# Designing a nanobody against a DUF2442 domain-containing protein

The target is a DUF2442 domain-containing protein from Sphingobacteriales.

Target sequence: MALFTSRKQQKDIKVTFNNGLLHVEADGKTTAYPLDWYPALQNATEEERADWTLTTTGIRFNKLDVDFLL

Starting nanobody, numbered sequentially along the chain: DVQLVESGGGLVQPGGSLRLSCAASGRTASTYNLGWFRQAPGKEREFVVAISAGGSTRDAVSLEGRFTISRDNAKNTVYLQINSLRPEDTAVYYCASISRNRYGPRIDDDSADYWGQGTLVTVSS

Here is the predicted structure of the unmutated complex.
Amino acid sequence: MALFTSRKQQKDIKVTFNNGLLHVEADGKTTAYPLDWYPALQNATEEERADWTLTTTGIRFNKLDVDFLL
Amino acid sequence: DVQLVESGGGLVQPGGSLRLSCAASGRTASTYNLGWFRQAPGKEREFVVAISAGGSTRDAVSLEGRFTISRDNAKNTVYLQINSLRPEDTAVYYCASISRNRYGPRIDDDSADYWGQGTLVTVSS
């Protein structure tokens, strides 16, 4: 059984929303950002929050038309 | 859209205090994070302090807590209390709305969407 993904060149980034916080994991380090300052993300649905892509400056939430700079 | 009008600037002596007001108007004015920036002569505009729609605050560390922001949502007004004024605080102070779609861990000039016209604070020696 092969559990491999396709090869890609990138910094591995995980994005999770938990308990009023946005967690961004990059390079093995997790930073938590309080959503109080990011109302579009605070009020977003799970679908909107999950629909993101990496950009050269950070993370774009596509359905929300929101850029989060890292 | 949000419209912002600052008031309360003037001439003060060192060690004095001043309270600036920013009247916000527009259909969704109460939902914006709002902030104060300042621009001293010959310098770039810099972040001073901001308040979220929910009442949380952030300030620039270099200002040593002399700048306090508060919000009265019933009046759609944000206040900046400036204490222990120093000559280096002389600047035009701008009220600004923080972007709803360009986020980041720092608040700087690029973080704002709408600006007031500014109010001048002069601290005389």

All structures and binding effects here are computational predictions, not experimental measurements.

## Across the three binding loops

Design 1 changes the binder's serine 52 to aspartate in CDR2 and tyrosine 103 to asparagine in CDR3. Judged against the template (the best design so far, here the starting nanobody), the pair confers greatly diminished predicted binding. In the template, Ser52 hydrogen-bonds to target Asp36, while Tyr103 lies against target Tyr38, Pro39, Ala40, Leu41, Val66 and Phe68. The variant cannot be placed reliably on the target. Charge repulsion at Asp36 and lost nonpolar packing are both plausible causes.

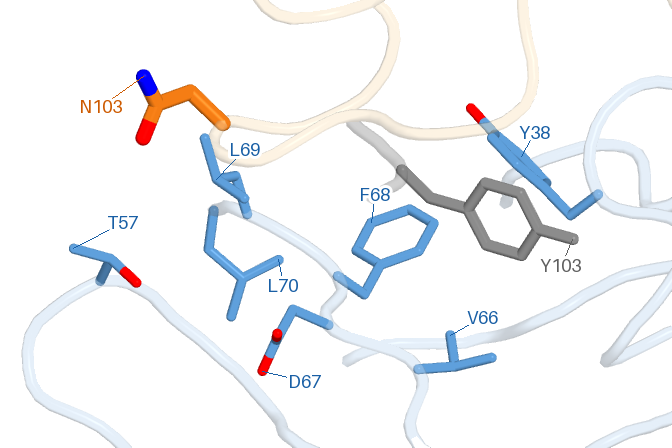
Tyrosine 103 to asparagine, overlaid on the template's pose near target Tyr38 and Val66 to Leu70, with the old side chain gray, the new one orange and target residues blue. Each close-up shows one of several predicted models, with close polar atoms joined by dashes; the discussion ignores those that don't recur across predictions.

Design 2 changes asparagine 33 to tyrosine in CDR1 and alanine 50 to serine in CDR2. The modelled complex is likely far looser than with the template. Both original residues touch target Trp37, and Asn33 also hydrogen-bonds to its backbone. No dependable structure emerges, but added bulk or polarity beside this tryptophan may spoil the fit.

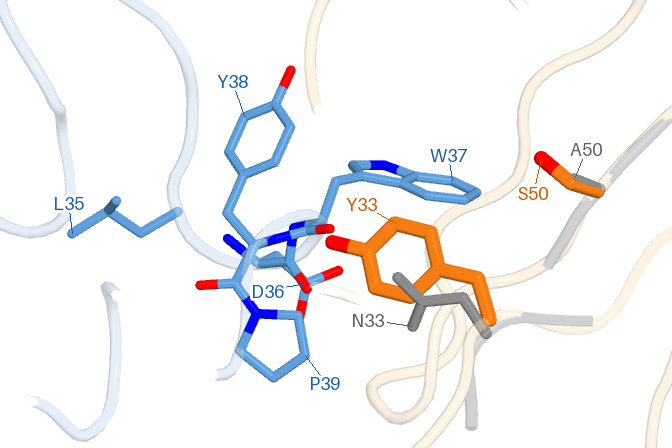
Asparagine 33 to tyrosine and alanine 50 to serine, overlaid on the template's pose near target Leu35 to Pro39.

Design 3 changes arginine 102 to glycine in CDR3. Taken alone, this replacement is predicted to make binding much weaker than the template's. Arg102 only grazes target Asp67, and the variant has no well-defined placement, so the contacts do not explain so large a loss. Glycine might make the loop too flexible.

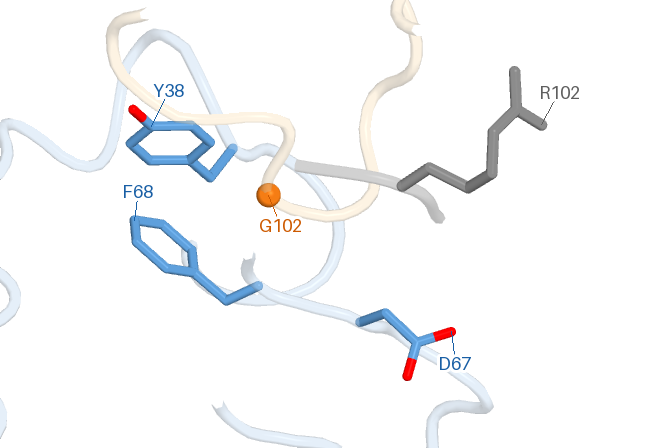
Arginine 102 to glycine, overlaid on the template's pose near target Tyr38, Asp67 and Phe68.

Design 4 changes asparagine 101 to lysine in CDR3. Against the target, the variant is predicted to perform better than the template. Asn101 rests on target Val66 and forms a main-chain hydrogen bond with target Asp67. Lysine keeps that bond and trades the packing for a salt bridge with target Asp65. A long, positive side chain appears to suit this acidic strand, and design 4 becomes the template.

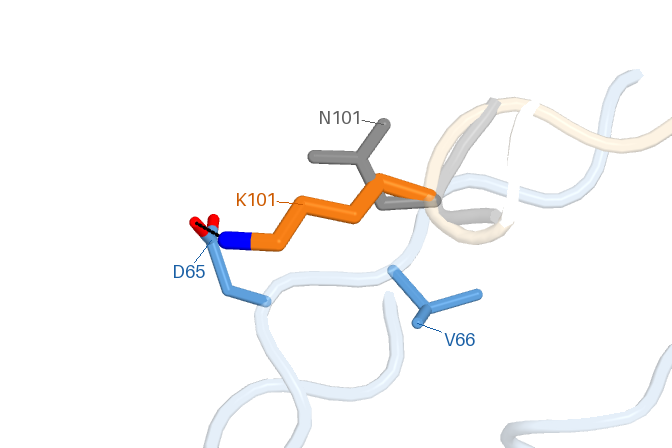
Asparagine 101 to lysine, with target Asp65 and Val66.

Design 5 changes serine 52 to isoleucine. Judged against the template, it confers diminished predicted binding. Isoleucine still touches target Trp37 but has no hydroxyl to offer target Asp36. Binder Ser56 also loses its hold on both residues, and binder Asn33 loses its bond to the Trp37 backbone. New CDR3 contacts, including a salt bridge from Arg102 to target Asp67, apparently do not compensate.

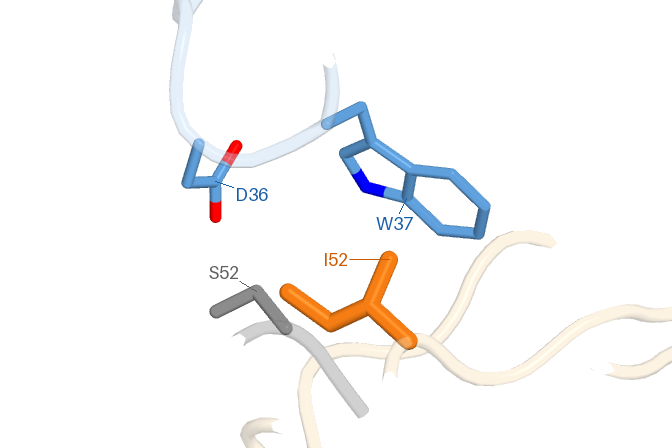
Serine 52 to isoleucine, with target Asp36 and Trp37.

Design 6 changes alanine 50 to tryptophan and, in CDR3, glycine 104 to tyrosine. The complex is expected to be far looser than with the template. Ala50 sits against target Trp37, and the Gly104 backbone hydrogen-bonds to target Tyr38. The variant's binding geometry is uncertain, and either site may lack room for an aromatic ring.

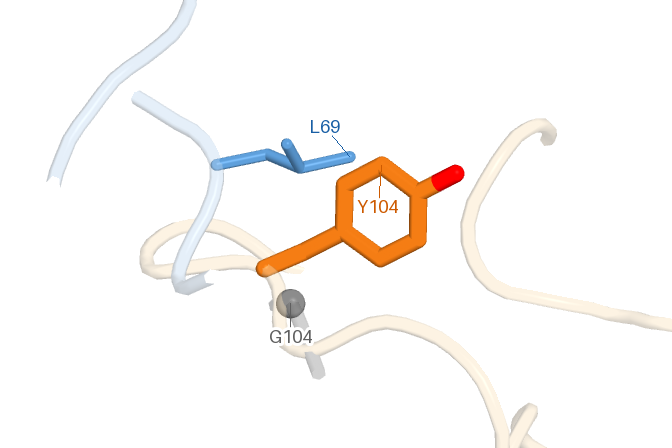
Glycine 104 to tyrosine, with target Leu69.

Design 7 changes lysine 101 to leucine. By prediction, this variant may well bind far less tightly than the template. Leucine cannot form the salt bridge to target Asp65, and no reliable complex is found. Since asparagine lacks that bridge too and costs less, a branched, nonpolar group may be an additional liability beside the acidic strand.

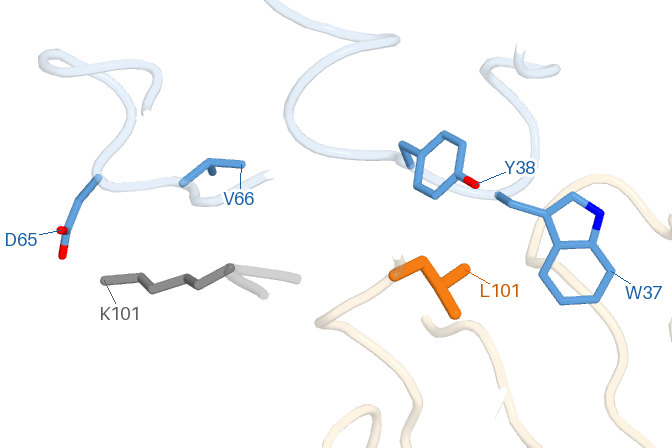
Lysine 101 to leucine, overlaid on the template's pose near target Trp37, Tyr38, Asp65 and Val66.

Design 8 changes arginine 102 to asparagine and tyrosine 103 to lysine. Against the target, it is computed to perform far worse than the template. The model settles on no clear arrangement. Lysine would bring a charge into the largely nonpolar patch that Tyr103 covers, but removing Arg102 is also costly in design 3, so either replacement could be responsible.

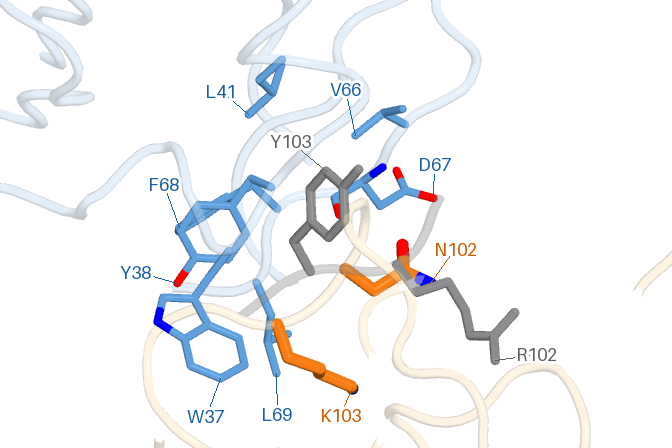
Arginine 102 to asparagine and tyrosine 103 to lysine, overlaid on the template's pose near target Tyr38, Leu41 and Val66 to Leu69.

Design 9 changes glycine 54 to arginine in CDR2 and lysine 101 to tyrosine. Judged against the template, the pair confers diminished predicted binding. Gly54 hardly reaches target Asp36, whereas Arg54 lies against it and forms a salt bridge. Tyr101 retains the main-chain bond to target Asp67 but gives up the bridge to target Asp65. That loss may outweigh the gain, although the two effects are not separated.

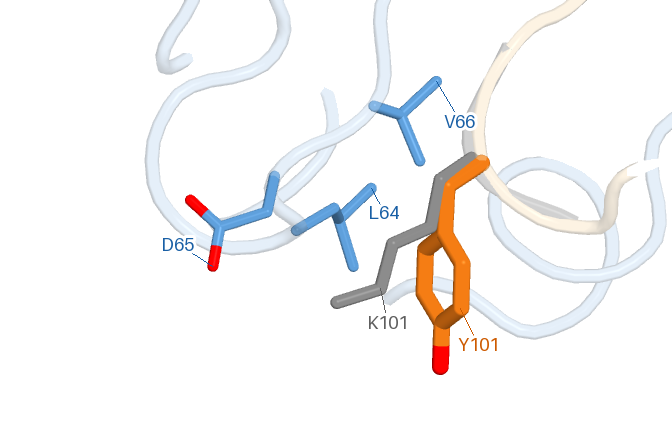
Lysine 101 to tyrosine, with target Leu64, Asp65 and Val66.

## Around target Asp36 and Trp37

Design 10 changes asparagine 33 to tryptophan and, in CDR2, arginine 58 to isoleucine. The modelled complex is likely much looser than with the template. Asn33 and Arg58 both lean on target Trp37, and their replacements yield no trustworthy structure. Tryptophan may crowd the site, or the shorter isoleucine may fail to reach it.

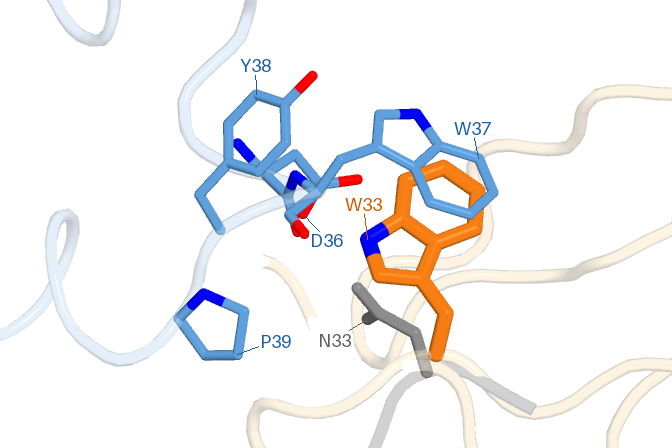
Asparagine 33 to tryptophan, overlaid on the template's pose near target Asp36 to Pro39.

Design 11 changes serine 52 to tyrosine. Taken alone, this replacement is expected to leave binding far weaker than the template's. The ring touches target Trp37 and Pro39, but the hydrogen bond to target Asp36 disappears, and binder Asn33 and Ala50 both lose contact with Trp37. As with isoleucine, a larger residue here seems to disturb its neighbours' hold on the target.

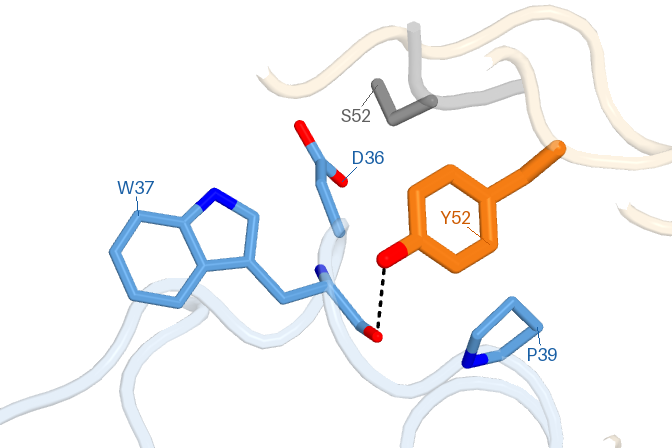
Serine 52 to tyrosine, with target Asp36, Trp37 and Pro39.

Design 12 changes asparagine 33 to histidine. Against the target, the variant is predicted to perform worse than the template. Histidine preserves both the packing on target Trp37 and the hydrogen bond to its backbone, and binder Pro105 gains contact with target Phe68. These contacts do not account for the decline.

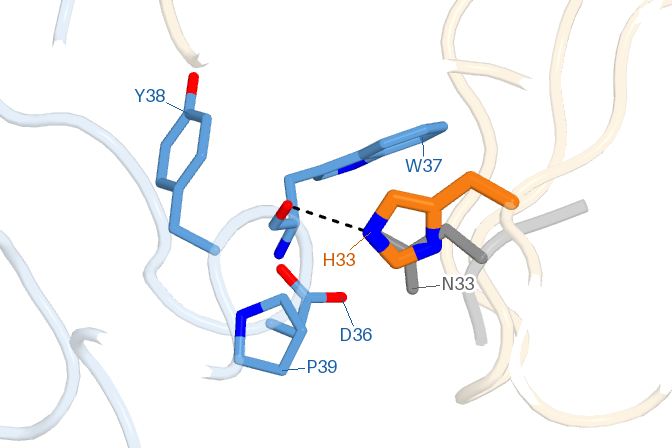
Asparagine 33 to histidine, with target Asp36 to Pro39.

Design 13 changes serine 56 to tyrosine in CDR2. Judged against the template, it confers essentially no change in predicted binding. Serine hydrogen-bonds to target Asp36 and touches target Trp37, whereas tyrosine lies against both without the bond. The added packing may offset the lost polar contact. The template keeps Ser56.

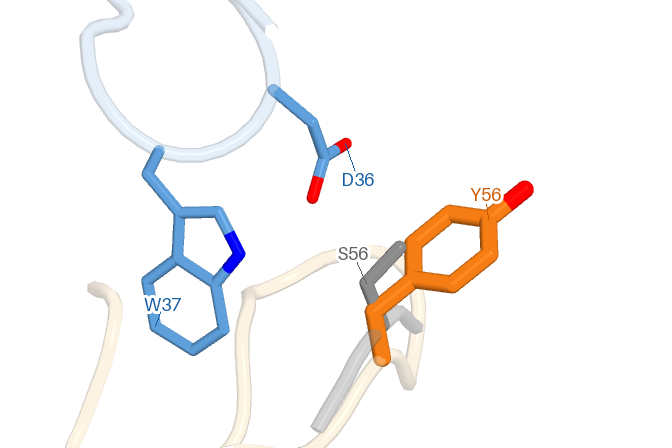
Serine 56 to tyrosine, with target Asp36 and Trp37.

Design 14 changes serine 52 to arginine and lysine 101 to tyrosine. The complex is predicted to be far looser than with the template. The replacements remove the hydroxyl that bonds to target Asp36 and the charge that pairs with target Asp65, and the binder's position becomes uncertain. Arginine could in principle pair with Asp36, but it is probably too large for position 52.

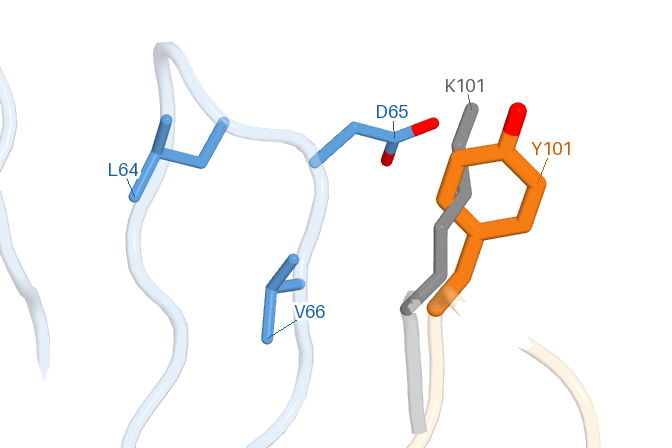
Lysine 101 to tyrosine, with target Leu64 to Val66.

## CDR3 and the surface around target Tyr38

Design 15 changes arginine 100 to lysine in CDR3. By prediction, this variant may well bind about as tightly as the template. Arg100 only brushes target Pro39, Ala40 and Val66, and lysine just skims Val66. Exchanging one loosely engaged positive side chain for another seems to matter little, and the replacement is not carried forward.

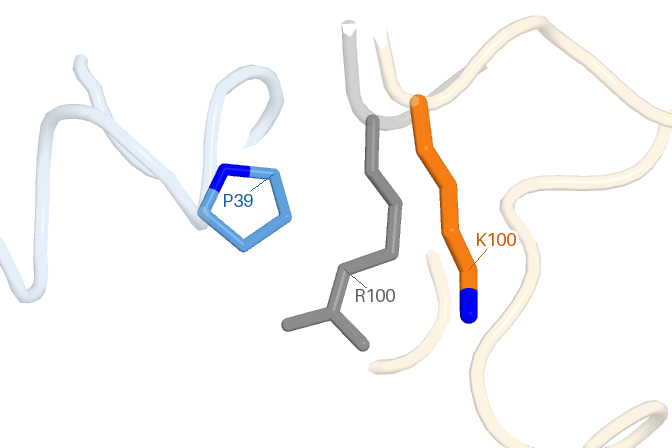
Arginine 100 to lysine, with target Pro39.

Design 16 changes proline 105 to arginine in CDR3. Against the target, it is computed to perform worse than the template. Proline makes only glancing contact with target Tyr33, Tyr38 and Leu69, while arginine settles against Tyr33. The firmer contact does not explain the loss, which may instead reflect proline's ability to restrain a loop.

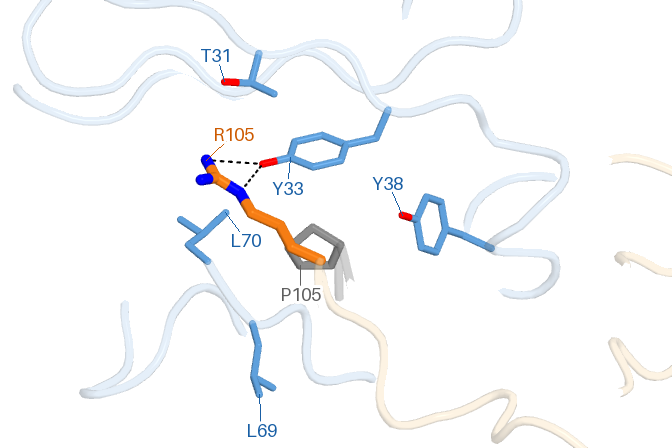
Proline 105 to arginine, with target Thr31, Tyr33, Tyr38, Leu69 and Leu70.

Design 17 changes arginine 100 to glutamine and tyrosine 103 to leucine. Judged against the template, the pair confers greatly improved predicted binding. Gln100 rests on target Pro39. Leu103 exchanges the tyrosine's broad footprint and its bond to the target Ala40 backbone for packing on target Trp37 and Tyr38. It keeps the main-chain pairing with target Asp67 and Leu69, and its backbone takes over the hydrogen bond to Tyr38 from binder Gly104.

Elsewhere, binder Ser56 reaches target Pro34, and binder Arg102 bonds to the target Asp65 backbone, though it also approaches the like charge of target Arg60. A more compact nonpolar residue at 103 may let the loop seat better, but neither replacement is tested alone, so the gain belongs to the pair. Design 17 becomes the template.

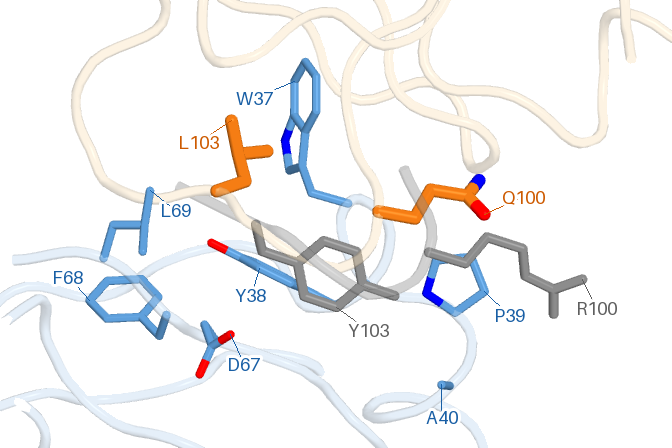
Arginine 100 to glutamine and tyrosine 103 to leucine, with target Trp37 to Ala40 and Asp67 to Leu69.

## CDR1 and CDR2 at the target helix

Design 18 changes asparagine 33 to serine and serine 52 to glutamine. The modelled complex is likely far looser than with the template. The shorter Ser33 makes no lasting contact, and Gln52 assumes the bond to the target Trp37 backbone. However, neither Gln52 nor binder Ser56 now hydrogen-bonds to target Asp36, and Ser56 also leaves target Pro34 and Trp37. Extra packing by binder Leu103 on target Leu41, Val66 and Phe68 apparently cannot make up the difference.

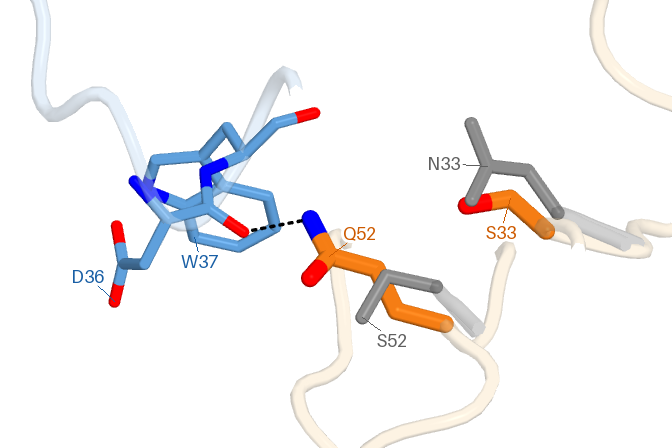
Asparagine 33 to serine and serine 52 to glutamine, with the template overlaid on the new pose near target Asp36 and Trp37.

Design 19 changes asparagine 33 to arginine and glycine 54 to phenylalanine. Taken together, these replacements are predicted to make binding much weaker than the template's. Arg33 preserves the contacts with target Trp37, Phe54 meets target Pro39, and binder Leu103 gains the same packing as in design 18. Yet binder Ser52 loses its packing and hydrogen bond with target Asp36, and binder Ser56 leaves target Pro34. Added nonpolar contact again seems a poor substitute for the bond from Ser52.

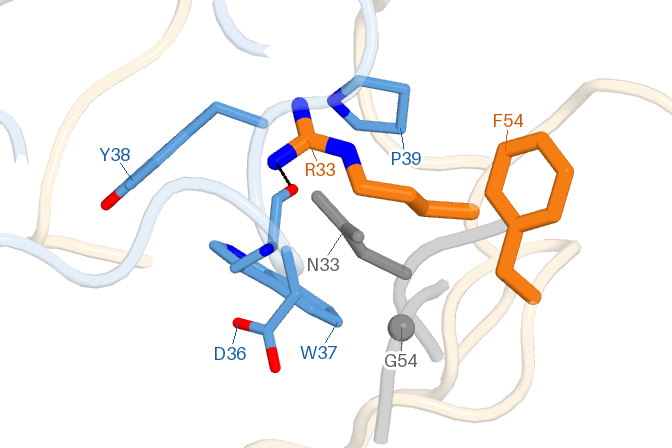
Asparagine 33 to arginine and glycine 54 to phenylalanine, with target Asp36 to Pro39.

## The whole interface

The best design overall is design 17, predicted to bind far better than the starting nanobody through a confidently modelled interface. It carries arginine 100 to glutamine, asparagine 101 to lysine and tyrosine 103 to leucine.

Final sequence: DVQLVESGGGLVQPGGSLRLSCAASGRTASTYNLGWFRQAPGKEREFVVAISAGGSTRDAVSLEGRFTISRDNAKNTVYLQINSLRPEDTAVYYCASISQKRLGPRIDDDSADYWGQGTLVTVSS

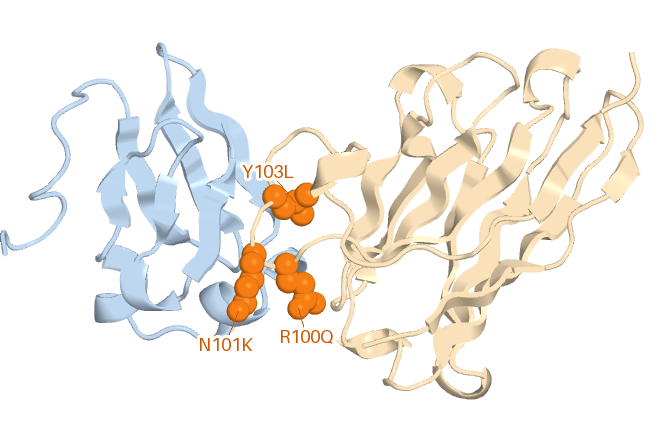
The whole final complex, with the target pale blue, the binder pale orange and the side chains that differ from the start as orange spheres.

At target Asp36 and Trp37, the predictions favor the binder's original residues. Asn33 bonds to the Trp37 backbone, Ala50 and Arg58 rest against that tryptophan, and Ser52 and Ser56 offer hydroxyls to Asp36. Position 56 tolerates tyrosine, but positions 33 and 52 appear to need their small polar side chains, since every design that alters them fares worse.

In CDR3, the predictions favor main-chain pairing with target Asp67 and Leu69, supported by positive Lys101 and Arg102. In the final model both form salt bridges with target Asp65, and Arg102 also pairs with Asp67. Neutral Gln100 is favored together with nonpolar Leu103, as is retaining Gly104 and Pro105, the proline now lying against target Tyr33 and Phe68. The predictions argue against bulk at 33 or 52, loss of charge at 101 or 102 and, on the evidence of paired replacements only, asparagine or lysine at 103 and large rings at 50 or 104.